An arginine on one of the target's strands marks this binding site. On one side of it lies a loop carrying neighboring histidines, on the other a pair of valines, and nearby a helical stretch mixes charged, aromatic and greasy side chains. The target is a DUF5678 domain-containing protein from unclassified Candidatus Altiarchaeales, and the binder is a nanobody. All the structures and changes in binding described here come from computation, not measurement.

Target sequence: MESYLNIHEGALKDFREDVKYFIDHKDELTEKYPNNWVGIYHHRVVGVNKDLNTLIGDLAKHGISPGKAVVEYLSTKETIMIL

Starting nanobody: QVQLVESGGGLVQAGDSLRLSCAASGRTSSIREMAWFRQAPGKEREFVAAINWEVGSTYYADSVRGRFTISKDNAKNTVNLRMNSLKSEDTAIYYCAASKGFTSLIELIGGNMDYWGQGTQVTVSS

Modelled complex:
Amino acid sequence: MESYLNIHEGALKDFREDVKYFIDHKDELTEKYPNNWVGIYHHRVVGVNKDLNTLIGDLAKHGISPGKAVVEYLSTKETIMIL
Amino acid sequence: QVQLVESGGGLVQAGDSLRLSCAASGRTSSIREMAWFRQAPGKEREFVAAINWEVGSTYYADSVRGRFTISKDNAKNTVNLRMNSLKSEDTAIYYCAASKGFTSLIELIGGNMDYWGQGTQVTVSS
């Protein structure tokens, strides 16, 4: 029972840390990998691809369950101008 | 603008342990990632291990996972590679490398790093 709870909490903590890592570095990631899908797992870019399905397959090939990675699209298109 | 100096190489017997160190100097605040690579005679350079400098997360090549440990010492701007259960196949020149930007897994394995050390020889005799 105790180890089950610890495992669940650990996995959630890892995902939350990767979300924070993505948010903290989103602008830099977008500059390097514009208009791509990115996968982040344990504070590392573990995949970059124009096609989401290809990225998901790549994660699985590296033994990373897609549900455990942060997967986000890096869009360059959003600019708001006040004229 | 970043200089990397490896140390700790030498001749050991199979089964022994060895610790490599890499000291970084210069504009070290720009370093985002550090890694070890190795090159055996007549073979291509290959990735060994990496550490994210900001948060300390690590990644290992399959051939060394469970035997080697990468770690960092922020106070000394050093990264270490502790190598246990050494095999003759581990004989190589070991290079420290660093990057100032994000390095995807593919870029890391391919050796797309900004700074390189001169290397230190590790020889494992049978």

Residues are numbered sequentially along each chain, without an antibody numbering scheme. At the start, the nanobody's CDR1 forms salt bridges with the target's Glu28 and Arg44, CDR2 meets Tyr21, His25 and His43, and CDR3 reaches from the helical face to the strand.

The first variant is N52L/F102W. The binder's Asn52, in CDR2, hydrogen-bonds to the target's Tyr21 and the backbone of His43, while Phe102, in CDR3, rests against Tyr21, His25, Glu28 and Leu29. This binder is predicted to bind far more weakly than the starting design, and has no reliable pose. Leucine cannot make asparagine's side-chain hydrogen bonds, and tryptophan may be too bulky.

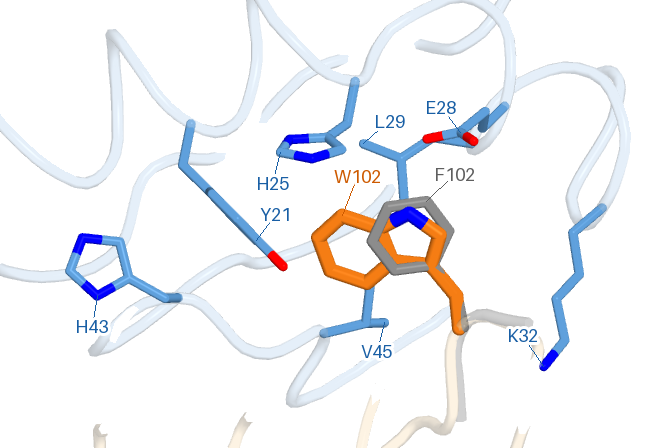
F102W, with the old side chain in gray, the new one in orange, and target residues including Tyr21, His25 and Leu29 in blue. Each close-up shows one of several predicted models, with close polar atoms joined by dashes; some don't hold up in repeat predictions, and the text doesn't count them.

R32I/N52R/S57H/F102L changes the same positions, along with CDR1's Arg32, which bonds to the target's His25 and Glu28, and CDR2's Ser57, which hydrogen-bonds to His43. Its affinity is estimated to be far lower than the starting design's. No convincing complex emerges, and with several polar contacts disturbed at once, no single substitution can be blamed.

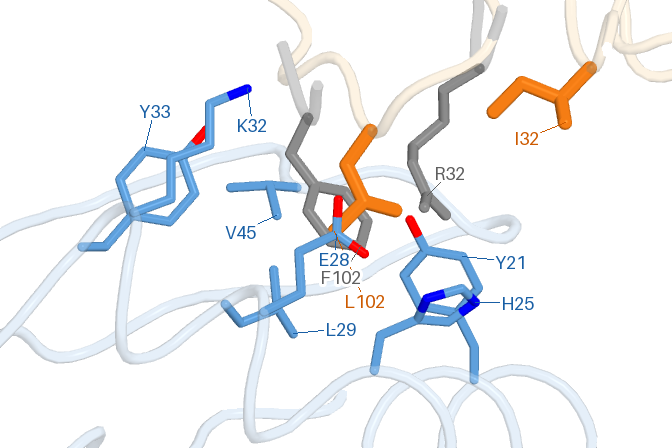
F102L and R32I beside the target's Tyr21, His25, Glu28 and Leu29.

In Y59F/L105F, the binder's Tyr59 only grazes the target's Arg44, whereas Leu105 pairs backbone to backbone with Val45 and leans on Val46 and His62. The substitutions render the binder less potent in the prediction, and its placement becomes uncertain. A rigid ring at 105 may fit poorly against the strand, though the lost hydroxyl at 59 could also matter.

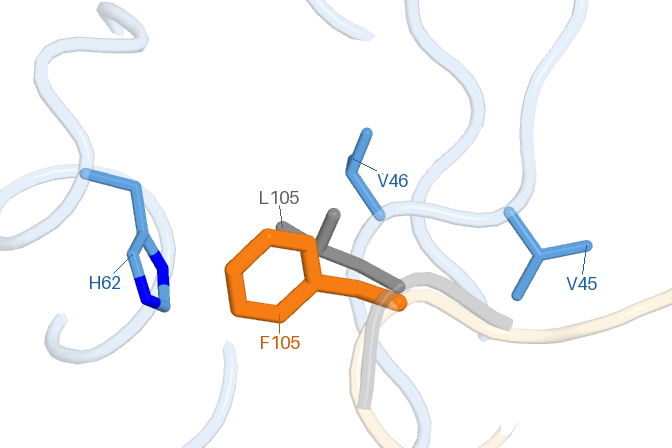
L105F near the target's Val45, Val46 and His62.

A50L/S57R enlarges a pair of CDR2 residues: Ala50, which brushes the target's Arg44, and Ser57, the partner of His43. This variant is expected to be a stronger binder than the starting design, and becomes the best design so far. Leu50 still only brushes Arg44, but Arg57 lies against His42 and hydrogen-bonds to it. The binder's Asn52 and Glu54 lose their hydrogen bonds, while CDR3 adds contacts, including a backbone bond from Ile106 to the target's Val46. Closer pairing with the strand may outweigh those losses.

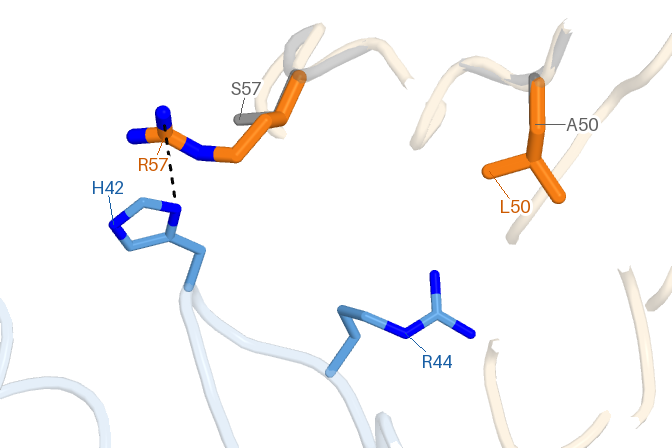
S57R and A50L with the target's His42 and Arg44, the earlier binder laid onto the variant's pose.

On that background comes E54K/S104T. The binder's Glu54 now has no stable partner, while Ser104 sits against the target's Val45 and Gly47 and makes a backbone hydrogen bond to Tyr33. Modelled binding is far weaker than for the best design so far, with no dependable pose. Threonine adds only a methyl group, but there may be no room for it so near the strand.

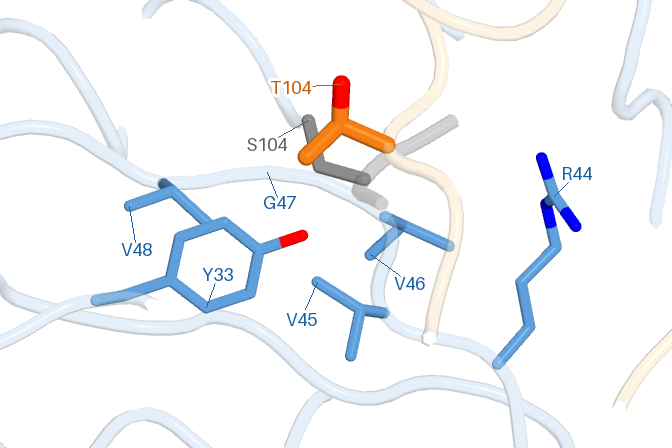
S104T among the target's Tyr33, Val45 and Gly47.

R32Y/Y59F alters lightly engaged binder residues: Arg32 now just reaches the target's His25, and Tyr59 skims Tyr41, His42 and Arg44. The estimated affinity is lower than that of the best design so far. Neither new ring holds a steady contact, and the binder's Phe102 loses its packing on Tyr21. Small peripheral changes may therefore affect how CDR3 sits.

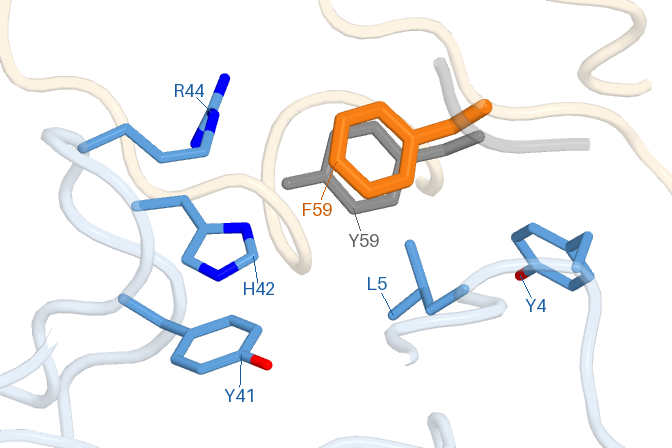
Y59F near the target's Tyr41, His42 and Arg44.

T103V/L105E moves to CDR3, where Thr103 makes a backbone hydrogen bond to the target's Arg44, and Leu105 pairs with Val45 while packing against Arg44 and Val46. The pair renders the binder far less potent in the model, leaving no trustworthy pose. Glutamate might seem a good partner for arginine, but here it probably puts a charge against a largely nonpolar surface.

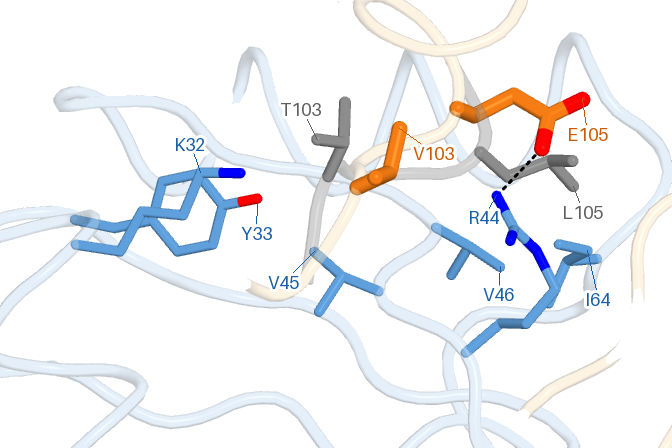
L105E and T103V with the target's Lys32, Arg44, Val45 and Val46.

S104V/I106P replaces the serine beside the target's Val45 and Gly47, and the isoleucine that shares a backbone bond with Val46 and touches Asp58 and His62. The variant is predicted to be a far weaker binder than the best design so far, and cannot be placed with confidence. Proline has no backbone NH to donate, and valine branches just as threonine does, so either could upset the strand pairing.

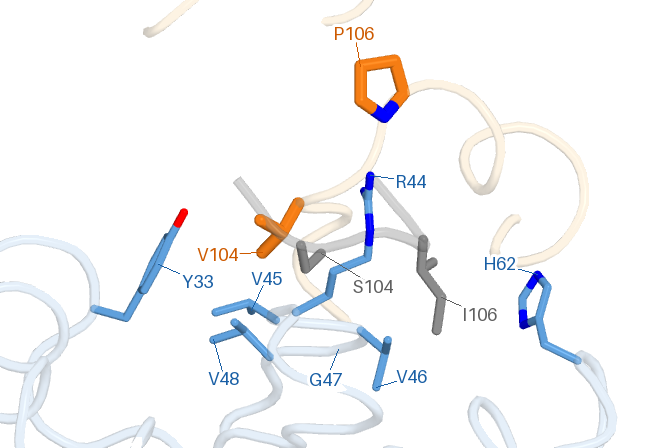
S104V and I106P along the target's Val45, Val46 and Gly47.

L105F/I106T changes both binder residues that pair with the target's Val45 and Val46. This binder is computed to bind far more weakly than the best design so far, without a settled pose. Backbone bonds remain chemically possible, which suggests that side-chain shape and greasiness help hold them in register.

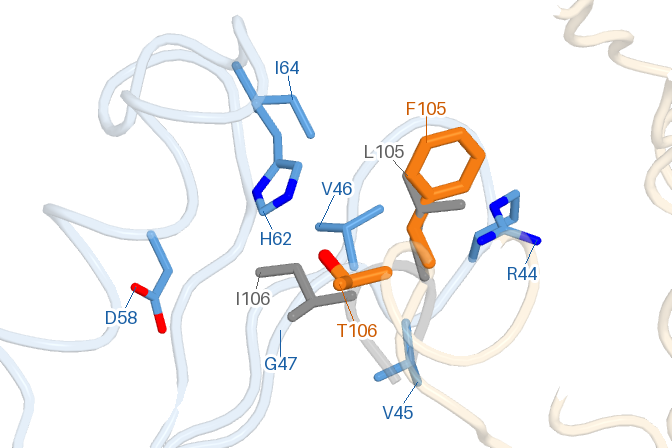
L105F and I106T near the target's Val46, Asp58 and His62.

S104G/L105V trims the binder's side chains lying against the target's stretch from Arg44 to Gly47. Its estimated affinity falls far below that of the best design so far, and the pose is again unresolved. Smaller is not automatically safer: glycine may loosen the loop, and valine lacks leucine's reach.

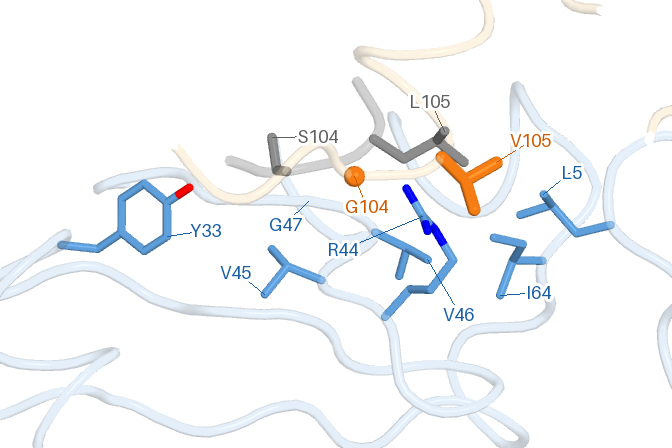
S104G and L105V beside the target's Arg44, Val45, Val46 and Gly47.

R57S/T103I removes the binder's arginine that bonds to the target's His42, and the threonine whose backbone bonds to Arg44. These substitutions are predicted to render the binder far less potent, with no clear binding geometry. Losing the His42 contact could contribute, as could a larger branched side chain at 103.

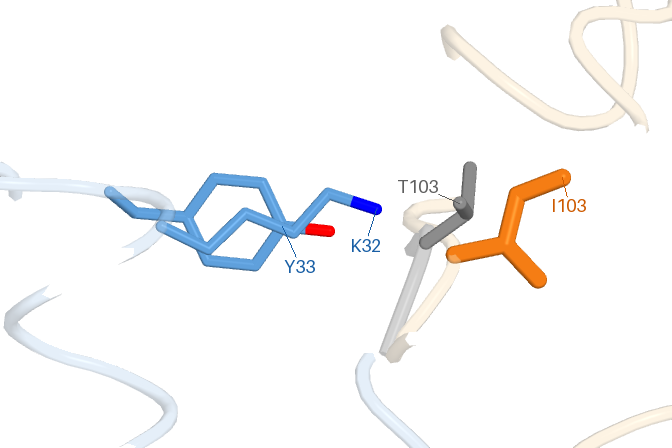
T103I near the target's Lys32 and Tyr33.

R32Y/F102I swaps the binder's Arg32, in light contact with the target's His25, and Phe102, which covers Tyr21, His25, Glu28 and Leu29. As a variant of the best design so far, it is a stronger binder by prediction, and takes over that role. Tyr32 finds no steady partner, but Ile102 packs against His25 and Val45 and makes a backbone bond to Lys32, which also gains a hydrogen bond from the binder's Thr103. Compact isoleucine may let the loop settle between helix and strand. The earlier leucine here came with other changes, so the two cannot be fairly compared.

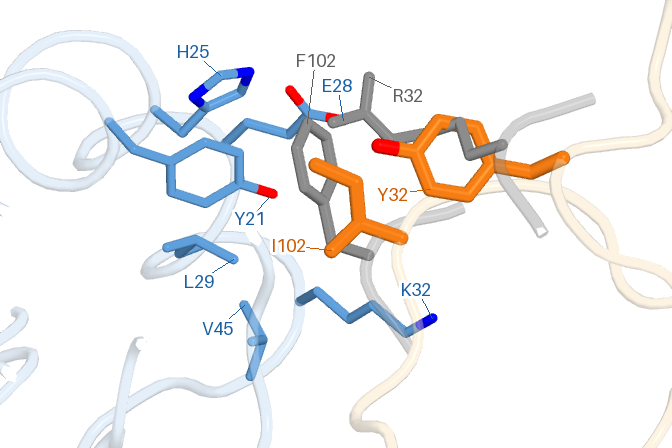
F102I and R32Y with the target's His25, Glu28, Lys32 and Val45.

Building on this, Y32L/S104A/L105G/L108Y changes the binder's unengaged Tyr32, the strand-facing Ser104 and Leu105, and Leu108, which grazes the target's Arg44. Predicted binding is far weaker than for the best design so far, and no credible pose is found. Stripping away the leucine that covers Arg44 and Val46 is a plausible cause, though it is not isolated.

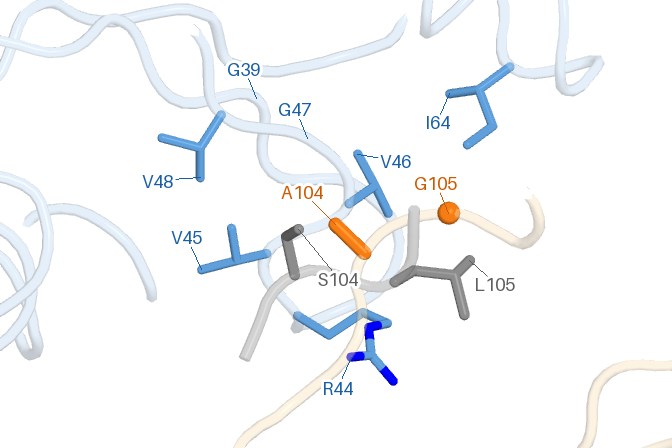
S104A and L105G by the target's Arg44, Val45 and Val46, with the variant laid onto the earlier design's pose.

Y59F/S104T combines the binder's tyrosine at the fringe of the target's Arg44 with the serine against Val45 and Gly47. Its affinity is estimated to be far lower than that of the best design so far, and its pose is indeterminate. Both substitutions have appeared in weaker variants already, so both remain suspects.

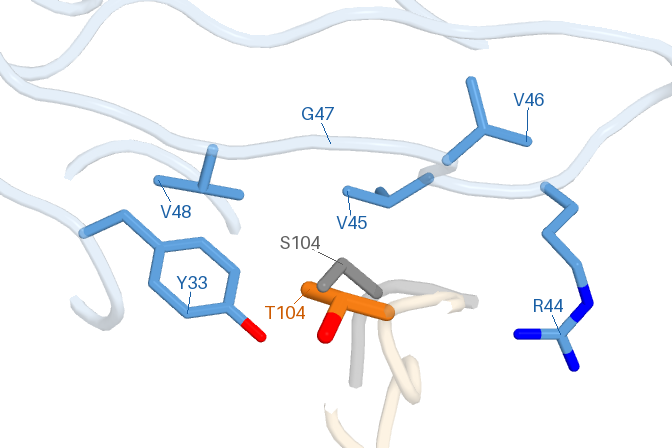
S104T beside the target's Tyr33, Val45 and Gly47.

N52D/S104T pairs the same serine substitution with a change at the binder's Asn52, which currently has no lasting contact. This renders the binder far less potent in the calculation, again without a usable pose. S104T has now fared badly with different partners, strengthening the inference that this position cannot take a branch.

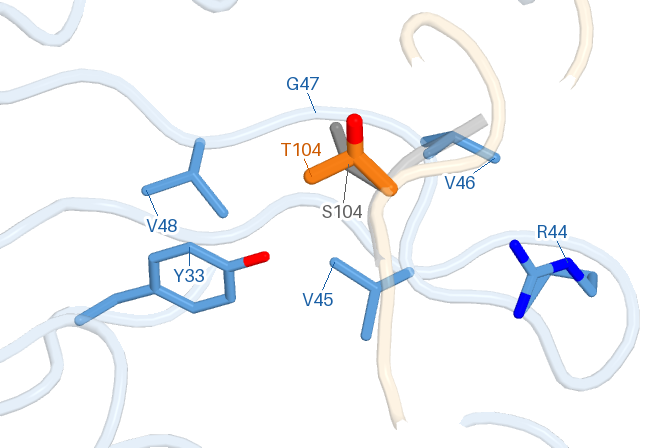
S104T against the target's stretch from Arg44 to Val48, with Tyr33 nearby.

Y32D/Y59W replaces the binder's free Tyr32 and the Tyr59 that skims the target's Arg44. The variant is expected to be a weaker binder than the best design so far. Asp32 makes no stable contact, Trp59 still only skims Arg44, and Ile102 adds packing on Glu28. These contacts do not explain the decline.

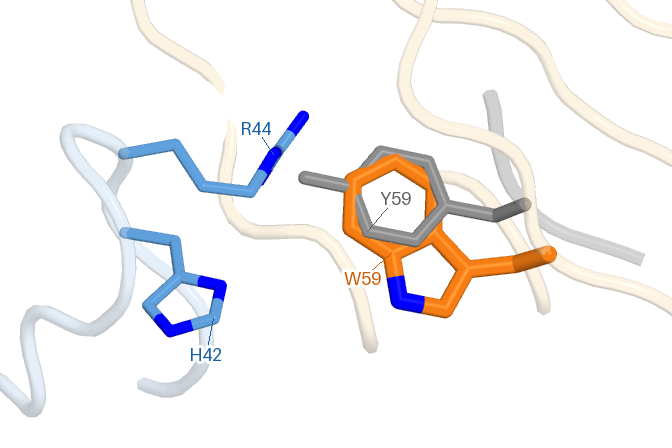
Y59W near the target's His42 and Arg44.

N52D/E54K/R57S/T103L changes the binder's idle Asn52 and Glu54, the Arg57 resting on the target's His42, and the Thr103 bonded to Lys32 and Arg44. This binder is predicted to bind more strongly than the best design so far, and is kept. The pose shifts. Asp52 hydrogen-bonds to His25, Lys54 bonds to the backbone of Asp24, and Ser57 lies against Tyr21. The binder's Tyr32 now engages His25 and Glu28, and Leu103 retains the backbone bond to Arg44, although Ser104 loses its contacts with Tyr33 and Gly47.

The gain probably reflects CDR1 and CDR2 settling onto the helix together. N52D, E54K and R57S each appeared in a far weaker variant, so their partners there, S104T or T103I, may have been responsible, or the new pose may need the whole combination.

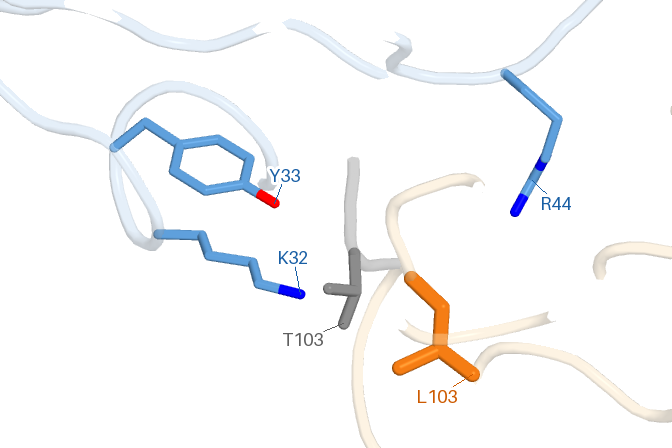
T103L with the target's Lys32, Tyr33 and Arg44.

That design is the best overall. It carries R32Y/A50L/N52D/E54K/F102I/T103L, with position 57 back to serine, and is predicted to bind far more strongly than the start, with a confidently modelled interface.

Final nanobody: QVQLVESGGGLVQAGDSLRLSCAASGRTSSIYEMAWFRQAPGKEREFVALIDWKVGSTYYADSVRGRFTISKDNAKNTVNLRMNSLKSEDTAIYYCAASKGILSLIELIGGNMDYWGQGTQVTVSS

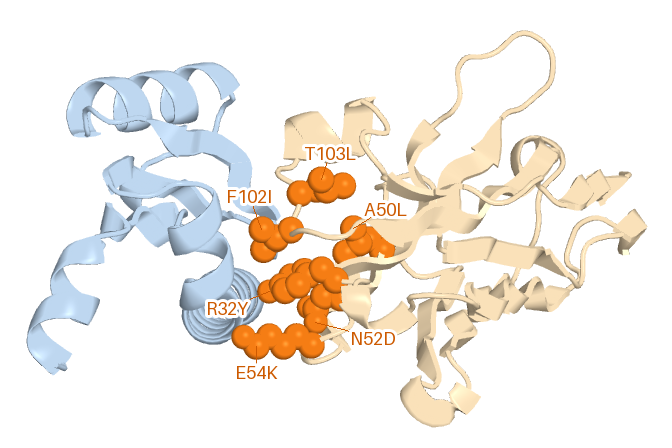
The final complex, with the target in pale blue, the binder in pale orange, and side chains that differ from the start as orange spheres.

The predictions favor a binder that holds the target's strand and helical face together. On the strand, they favor a small, unbranched serine at binder position 104 and a leucine at 105 that covers Arg44 and Val46 while its backbone pairs with Val45. Every variant altering either fares worse, as do those replacing Ile106, although none changes one of these positions alone. The target's Arg44 takes a salt bridge from the binder's Glu33, a backbone bond from Leu103, and packing from Leu50 and Tyr59.

On the helical face, the predictions favor a compact hydrophobic residue, isoleucine, at 102 against Tyr21, His25, Glu28 and Leu29. The binder's Tyr32 and Asp52 supply hydrogen bonds to His25, Lys54 reaches the backbone of Asp24, and Glu107 answers the charge on the target's Lys32. The changes to avoid are branching at 104, a charge, ring or shortened side chain at 105, proline or threonine at 106, and replacing Tyr59, whose modest contacts may understate its contribution.